# Editing an antibody Fv against a nuclear transport factor 2 family protein

The starting design was an antibody Fv set against a nuclear transport factor 2 family protein from Alphaproteobacteria. All structures and outcomes were computed from models of the interface, not measured.

Target sequence: MPDNTVAENVRAAVQFYLDALYFGDVEGFRAVFHPRAQLYSATDGKLVNLNVNAYLDLVANRPSPQEKGDERQDEILALSVASPTTAHARVRDVYLPKRFIDDLTFVLVDGKWQIVSKVWHFDL

Starting design: VH: QVQLVQSGAEVKKPGSSVKVSCKASGGIFTDYYISWVRQAPGQGLEWMGRIDPKDGKTNYAQKFQGRVTITADKSTSTAYMELSSLRSEDTAVYYCARSNPKEELNGNTLDYWGQGTLVTVSS VL: DIQMTQSPSSVSASVGDRVTITCRASQGIDDYLAWYQQTPGKAPKLLIYAASFLRSGVPSRFSGSGSGTDFTLTISSLQPEDFATYYCQQVLIKPFTFGPGTKVDIK

A model of the two together, with the target as the first chain:
Amino acid sequence: MPDNTVAENVRAAVQFYLDALYFGDVEGFRAVFHPRAQLYSATDGKLVNLNVNAYLDLVANRPSPQEKGDERQDEILALSVASPTTAHARVRDVYLPKRFIDDLTFVLVDGKWQIVSKVWHFDL
Amino acid sequence: QVQLVQSGAEVKKPGSSVKVSCKASGGIFTDYYISWVRQAPGQGLEWMGRIDPKDGKTNYAQKFQGRVTITADKSTSTAYMELSSLRSEDTAVYYCARSNPKEELNGNTLDYWGQGTLVTVSS
Amino acid sequence: DIQMTQSPSSVSASVGDRVTITCRASQGIDDYLAWYQQTPGKAPKLLIYAASFLRSGVPSRFSGSGSGTDFTLTISSLQPEDFATYYCQQVLIKPFTFGPGTKVDIK
Repeated sequence: MPDNTVAENVRAAVQFYLDALYFGDVEGFRAVFHPRAQLYSATDGKLVNLNVNAYLDLVANRPSPQEKGDERQDEILALSVASPTTAHARVRDVYLPKRFIDDLTFVLVDGKWQIVSKVWHFDL
Repeated sequence: QVQLVQSGAEVKKPGSSVKVSCKASGGIFTDYYISWVRQAPGQGLEWMGRIDPKDGKTNYAQKFQGRVTITADKSTSTAYMELSSLRSEDTAVYYCARSNPKEELNGNTLDYWGQGTLVTVSS
Repeated sequence: DIQMTQSPSSVSASVGDRVTITCRASQGIDDYLAWYQQTPGKAPKLLIYAASFLRSGVPSRFSGSGSGTDFTLTISSLQPEDFATYYCQQVLIKPFTFGPGTKVDIK
């Protein structure tokens, strides 16, 4: 019962993140990311590192997948609540022609599940 | 046809300010960002900052924070860059350039440029 | 700030030569890289965006490649109008820094 409610809350936060991706919802991202979150990728073996503000700027400076007319192709691949204050999700999403796998680490801070780390890889 | 037309060359004394204009035509002014880039004589390009004319939000390179002010007038489709406390090393050609945040794959890329405005700072 | 470097700083070449210019970022920028051409006395002109996409109207002798930190601009057969300075720019993280430029001169 209590564990099911926690998992539902984390799943809701992940779904909110996926919605923000598809609609390019900058304020949605600001709400679901912790302000101190870090985002990483090494798709080609070279480390990319963004803080939240840099990521929100990227979102604001491109058409959203919805605006581009992309068919929505996101999916929650895995979700784990590892402790009362930690969770992880692996998701699939797209910004065509790029197809992403995102690993998201959540913490519970002040009653709110927030992303503190995003690590991604994309394929063409 | 997209065109960015800048105000004419200026000669300024150290410690003064300069305000360069950039009038845009072709397309809807509020659909794209206006950026300012400068080039000292014989030197490379230096990104200074940009404005979203839709809401007036600006971003500046840290080097210019506190000295540069970028504004836009929607009614005249004109952006302005003002640089204060001028020094001799501010002598440069100042370019405006635009980007379209809704352009797929190139939203931050500067696709059209003004002709440049030479600002000379000398005593 | 992301530092951009270019190599070589200048090159002397003849019409018909293949010219290769490299650009390196101080950290990964995926494909967020643009190339510009500047002829003397004129404003820069966008050639390539997203590392490899040719802007409409740019001749097919220009091509771009690379991702991550290492990028290349290639002119397959140099023409008289191609004698200019070429700049890369990263467009991932503000400030959107430029490389120092590569001057292509007539031999």

Binder residues carry H: (heavy chain) or L: (light chain), and target residues have no prefix. Numbering is sequential along each chain.

The heavy chain sat against a largely helical stretch of the target. H:Y33, H:P101 and H:N108 gathered around N61, while H:R50, H:K102 and H:E104 formed salt bridges with D57, E67 and K68, respectively. The light chain covered the hydrophobic pair L50 and L58 with L:Y32, L:L92 and L:I93, and bridged to D57 through L:K94. Its first loop and nearby framework met the target loop bearing D44, K46 and L47.

## Round 1

The L:G28->L variant was predicted to engage the target far less strongly than the starting design did. The glycine, in CDR-L1, had made a backbone-to-backbone hydrogen bond with L47, whereas the leucine variant could not be placed reliably. Glycine permits close approach and unusual backbone angles, either of which may have mattered here.

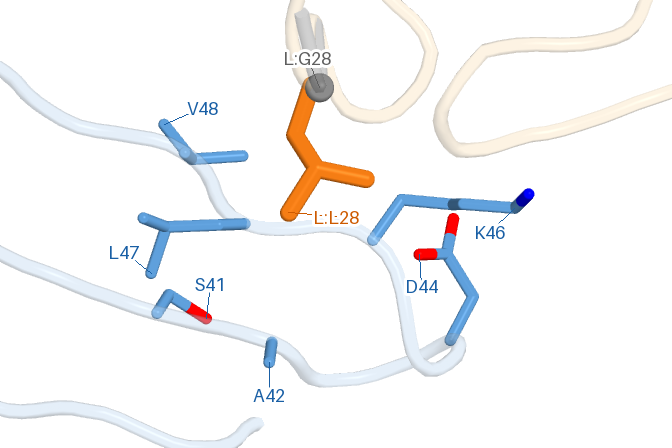
L:G28->L is overlaid on the earlier pose, with the old residue gray, the new one orange, and target residues including K46 and L47 blue. The close-ups each come from a single predicted structure, whose polar contacts are dashed; the discussion ignores those that don't recur across predictions.

## Round 2

With L:G28->M in the sequence, affinity was expected to be much lower. Again no dependable binding arrangement emerged. Methionine is unbranched and more flexible than leucine, so leucine's particular shape was probably not the problem.

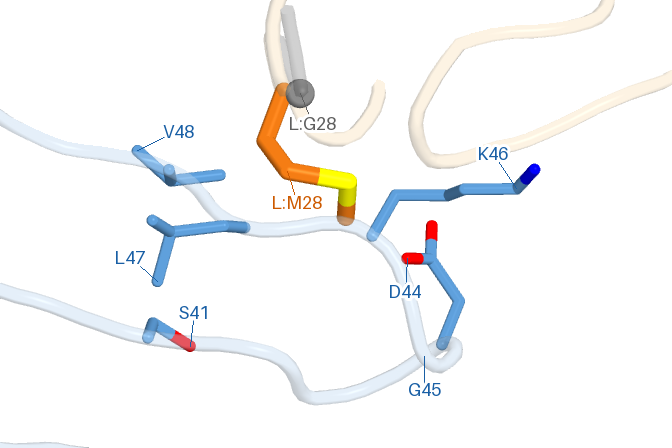
L:G28->M is overlaid on the earlier pose beside target residues G45, K46 and L47.

## Round 3

The L:G28->N variant was compared with the current lead, still the starting design, and its predicted binding was judged far worse. Asparagine is polar and often tolerates glycine-like backbone angles, yet its placement was also uncertain. Together, the three replacements suggested that the backbone contact with L47 left little room for a side chain.

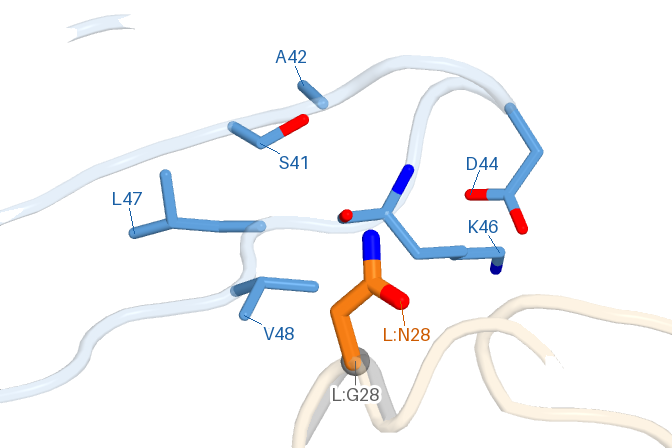
L:G28->N is overlaid on the earlier pose near target residues D44, L47 and V48.

## Round 4

The modelled outcome of L:D31->W was a large loss of engagement. This CDR-L1 aspartate had formed a salt bridge with K98, and with tryptophan the Fv found no convincing position. The edit both removed a charge and added bulk, and this round could not separate the two effects.

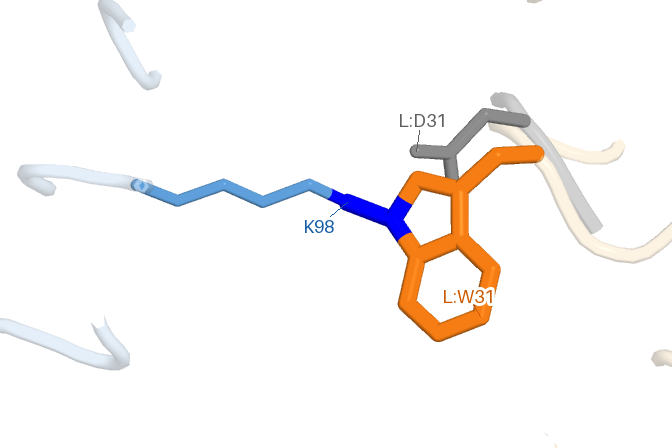
L:D31->W is shown with target residue K98.

## Round 5

The L:Y32->S variant was predicted to bind far more weakly than the current lead. The CDR-L1 tyrosine had rested against L58, whereas serine kept no steady contact. A new hydrogen bond from L:Q27 to the backbone of N49 apparently could not compensate for uncovering that hydrophobic side chain.

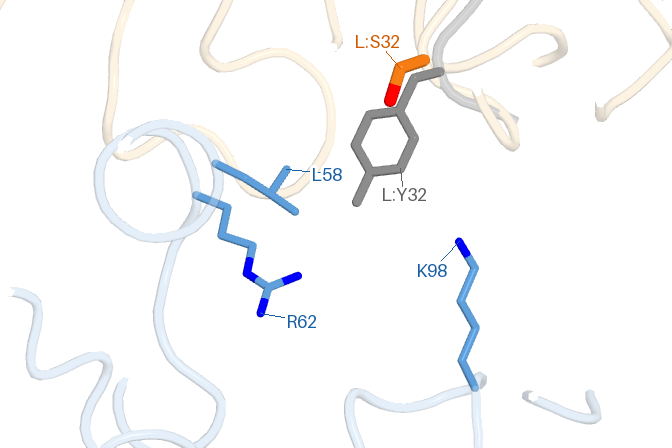
L:Y32->S is shown with target residues L58, R62 and K98.

## Round 6

Once H:E103->S and L:L92->I were in the sequence, computed affinity was higher, and this variant became the current lead. In CDR-H3, the glutamate had only grazed P63, and the serine merely brushed N61, R62 and P63. In CDR-L3, isoleucine packed against L50 and L58 as leucine had. Shedding a peripheral charge or reshaping the hydrophobic fit might have helped, but the contacts singled out neither edit.

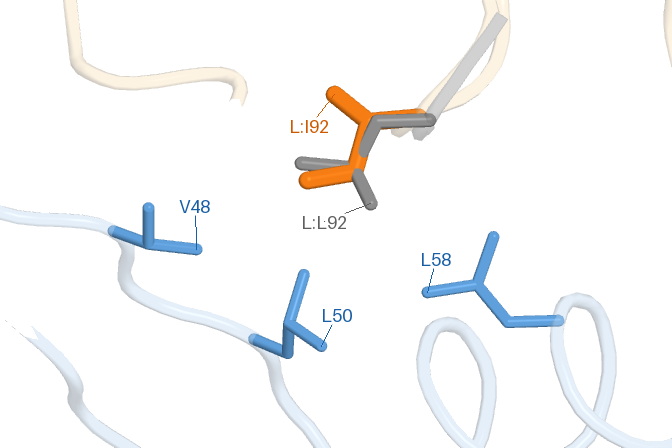
L:L92->I is shown with target residues V48, L50 and L58.

## Round 7

Set against the current lead, the H:G107->T variant was judged far worse in predicted binding. This CDR-H3 glycine had lightly touched N61, and threonine lightly touched both L58 and N61. A like-charge approach between L:D30 and D44 also disappeared, which should have been favorable. The contacts did not explain the loss, although a branched residue may have strained the loop.

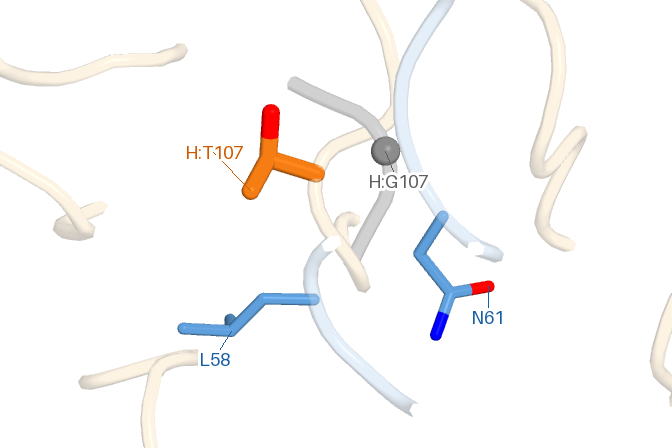
H:G107->T is shown with target residues L58 and N61.

## Round 8

The computed outcome of H:E104->G was essentially no change in engagement. The CDR-H3 glutamate had lain against P63 and K68 and formed a salt bridge with the latter, while glycine made no lasting contact. Such a bridge may contribute little because both charges give up favorable interactions with water to form it. The current lead kept its glutamate.

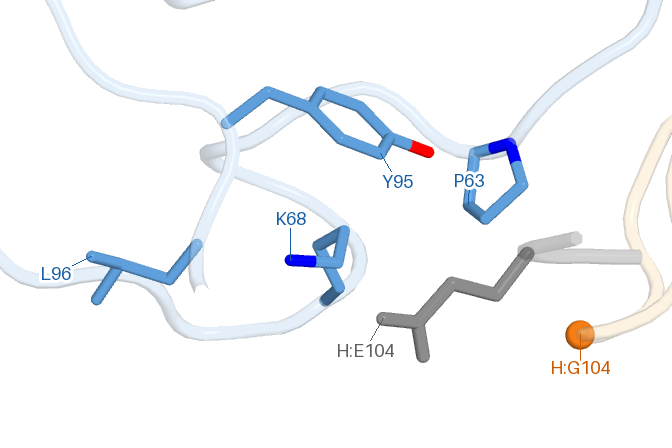
H:E104->G is shown with target residues P63, K68, Y95 and L96.

## Round 9

The variant carrying L:Y32->F and L:I92->R was predicted to engage the target far less strongly than the current lead did. Both original residues had packed against L58, and L:I92 against L50 too, but the variant had no reliable pose. Placing charged arginine on a hydrophobic patch was a plausible cause, though loss of the tyrosine hydroxyl could not be excluded.

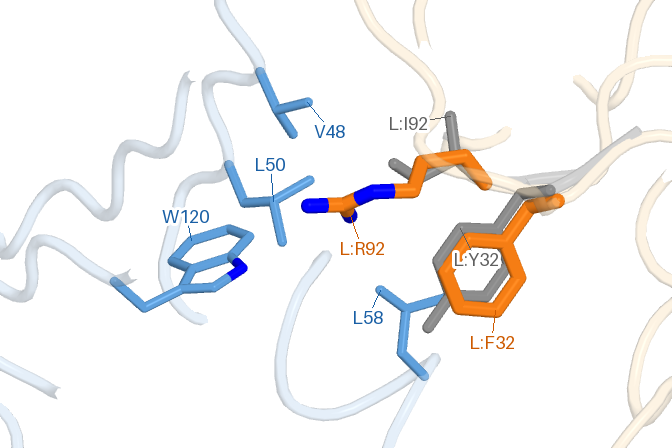
L:Y32->F and L:I92->R are overlaid on the earlier pose near target residues V48, L50, L58 and W120.

## Round 10

With L:D30->L in place, predicted affinity was higher, and the edit was carried forward. The CDR-L1 aspartate had sat close to the similarly charged D44. Leucine instead packed against V48, and framework residue L:S67 gained packing against D44. Exchanging repulsion for a hydrophobic contact probably explained the gain. The bridge from L:D31 to K98 vanished, suggesting that it was dispensable and that bulk had mattered more in round 4.

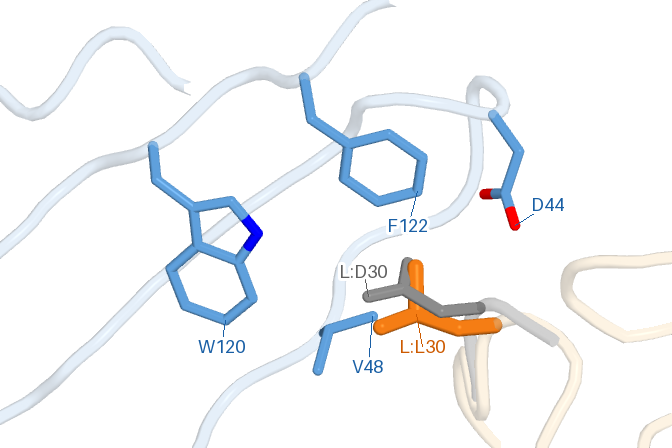
L:D30->L is shown with target residues D44, V48, W120 and F122.

## Round 11

The L:L30->W variant was weighed against the new lead, and its modelled binding was far worse. Tryptophan kept leucine's contact with V48 and also reached W120. However, H:E104 lost its packing and salt bridge with K68, and H:N108 its packing against N61. Since removing the H:E104 side chain had mattered little, the large ring may have done its harm by shifting the Fv more broadly.

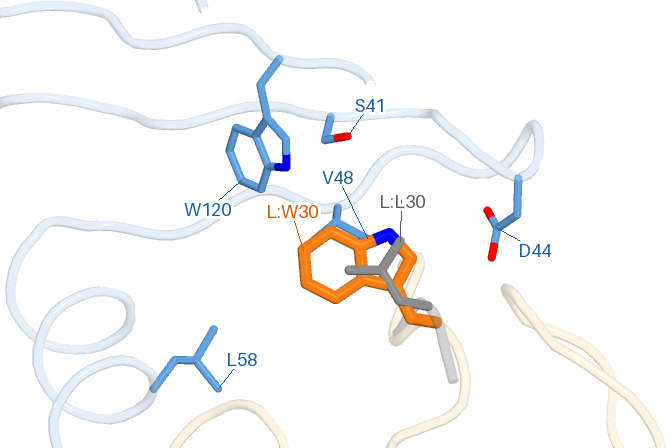
L:L30->W is shown with target residues including V48, L58 and W120.

## Round 12

For H:P101->D, the predicted result was a large loss of engagement. The proline had packed against N61 and shared a backbone hydrogen bond with R62, while the aspartate variant could not be positioned with confidence. Proline's ring restricts the backbone and may have held CDR-H3 in shape for both contacts.

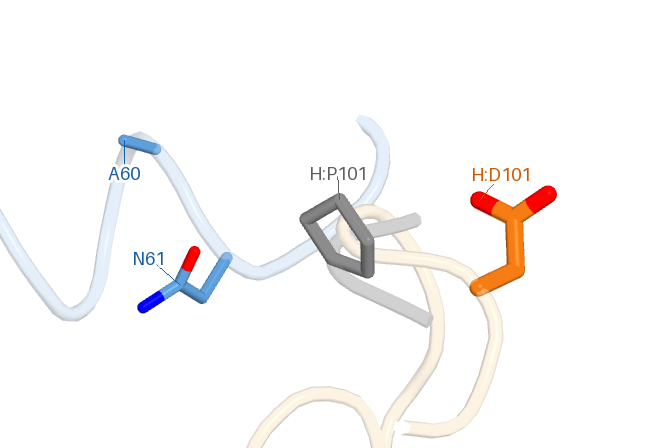
H:P101->D is overlaid on the earlier pose beside target residues A60 and N61.

## Round 13

The H:Y33->K variant was predicted to engage the target more strongly than the current lead, and replaced it. The CDR-H1 tyrosine had both packed against N61 and hydrogen-bonded to it, and lysine kept only the hydrogen bond. A flexible, positive donor may have suited this region near acidic D57, but the contacts alone did not account for the gain.

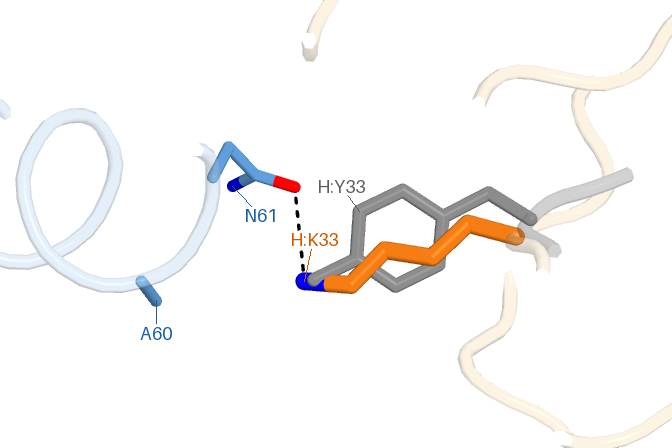
H:Y33->K is shown with target residues A60 and N61.

## Round 14

Once H:R50->K and L:Y32->L were introduced, expected affinity was lower. In CDR-H2, lysine preserved arginine's salt bridge with D57, but in CDR-L1 leucine scarcely reached L58, where tyrosine had packed. Elsewhere, L:K94 lost its packing and salt bridge with D57, and L:S67 its packing against D44, although H:K33 gained packing against N61. Thinner contact at L58 and D57 probably contributed, but neither edit was tested alone.

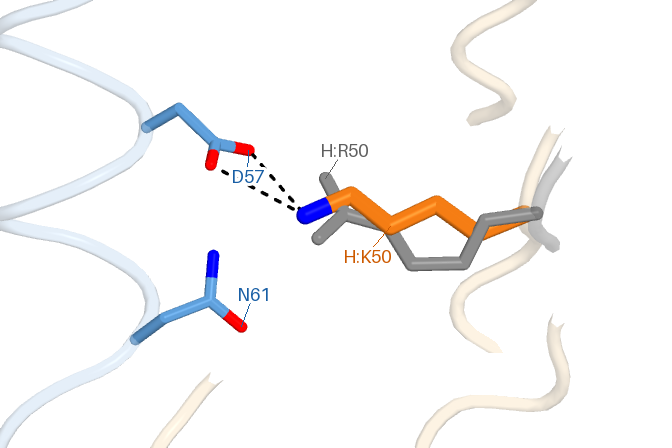
H:R50->K is shown with target residues D57 and N61.

## The final design and what the target wants

The best design was the lead from round 13, carrying H:Y33->K, H:E103->S, L:D30->L and L:L92->I. It was predicted to bind far better than the start, and its interface was modelled with confidence.

Final design: VH: QVQLVQSGAEVKKPGSSVKVSCKASGGIFTDYKISWVRQAPGQGLEWMGRIDPKDGKTNYAQKFQGRVTITADKSTSTAYMELSSLRSEDTAVYYCARSNPKSELNGNTLDYWGQGTLVTVSS VL: DIQMTQSPSSVSASVGDRVTITCRASQGILDYLAWYQQTPGKAPKLLIYAASFLRSGVPSRFSGSGSGTDFTLTISSLQPEDFATYYCQQVIIKPFTFGPGTKVDIK

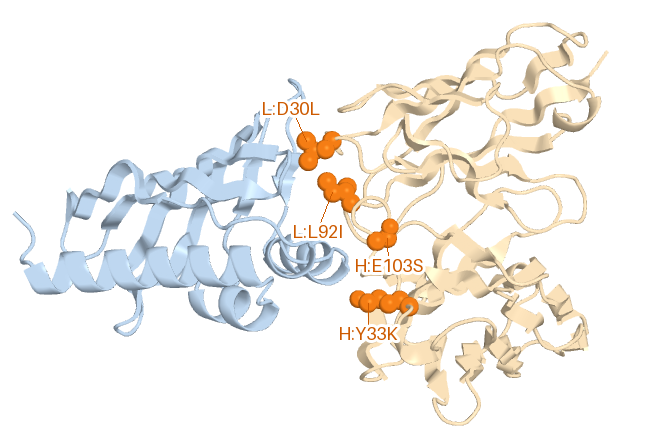
The final complex is shown with the target pale blue, the binder pale orange, and side chains that differ from the start as orange spheres.

The predictions favored hydrophobic cover for V48, L50 and L58, supplied by leucine at L:30, tyrosine at L:32 and isoleucines at L:92 and L:93. Around N61 they favored lysine at H:33 and proline at H:101. Positive partners for D57 (H:R50 and L:K94) and E67 (H:K102) remained in place, though their individual worth was untested, whereas the bridge to K68 appeared optional.

The predictions also favored keeping glycine at L:28 and H:107. They argued against an acidic side chain beside D44, tryptophan at L:30 or L:31, a small residue at L:32 and, less certainly, a charge against L50 and L58.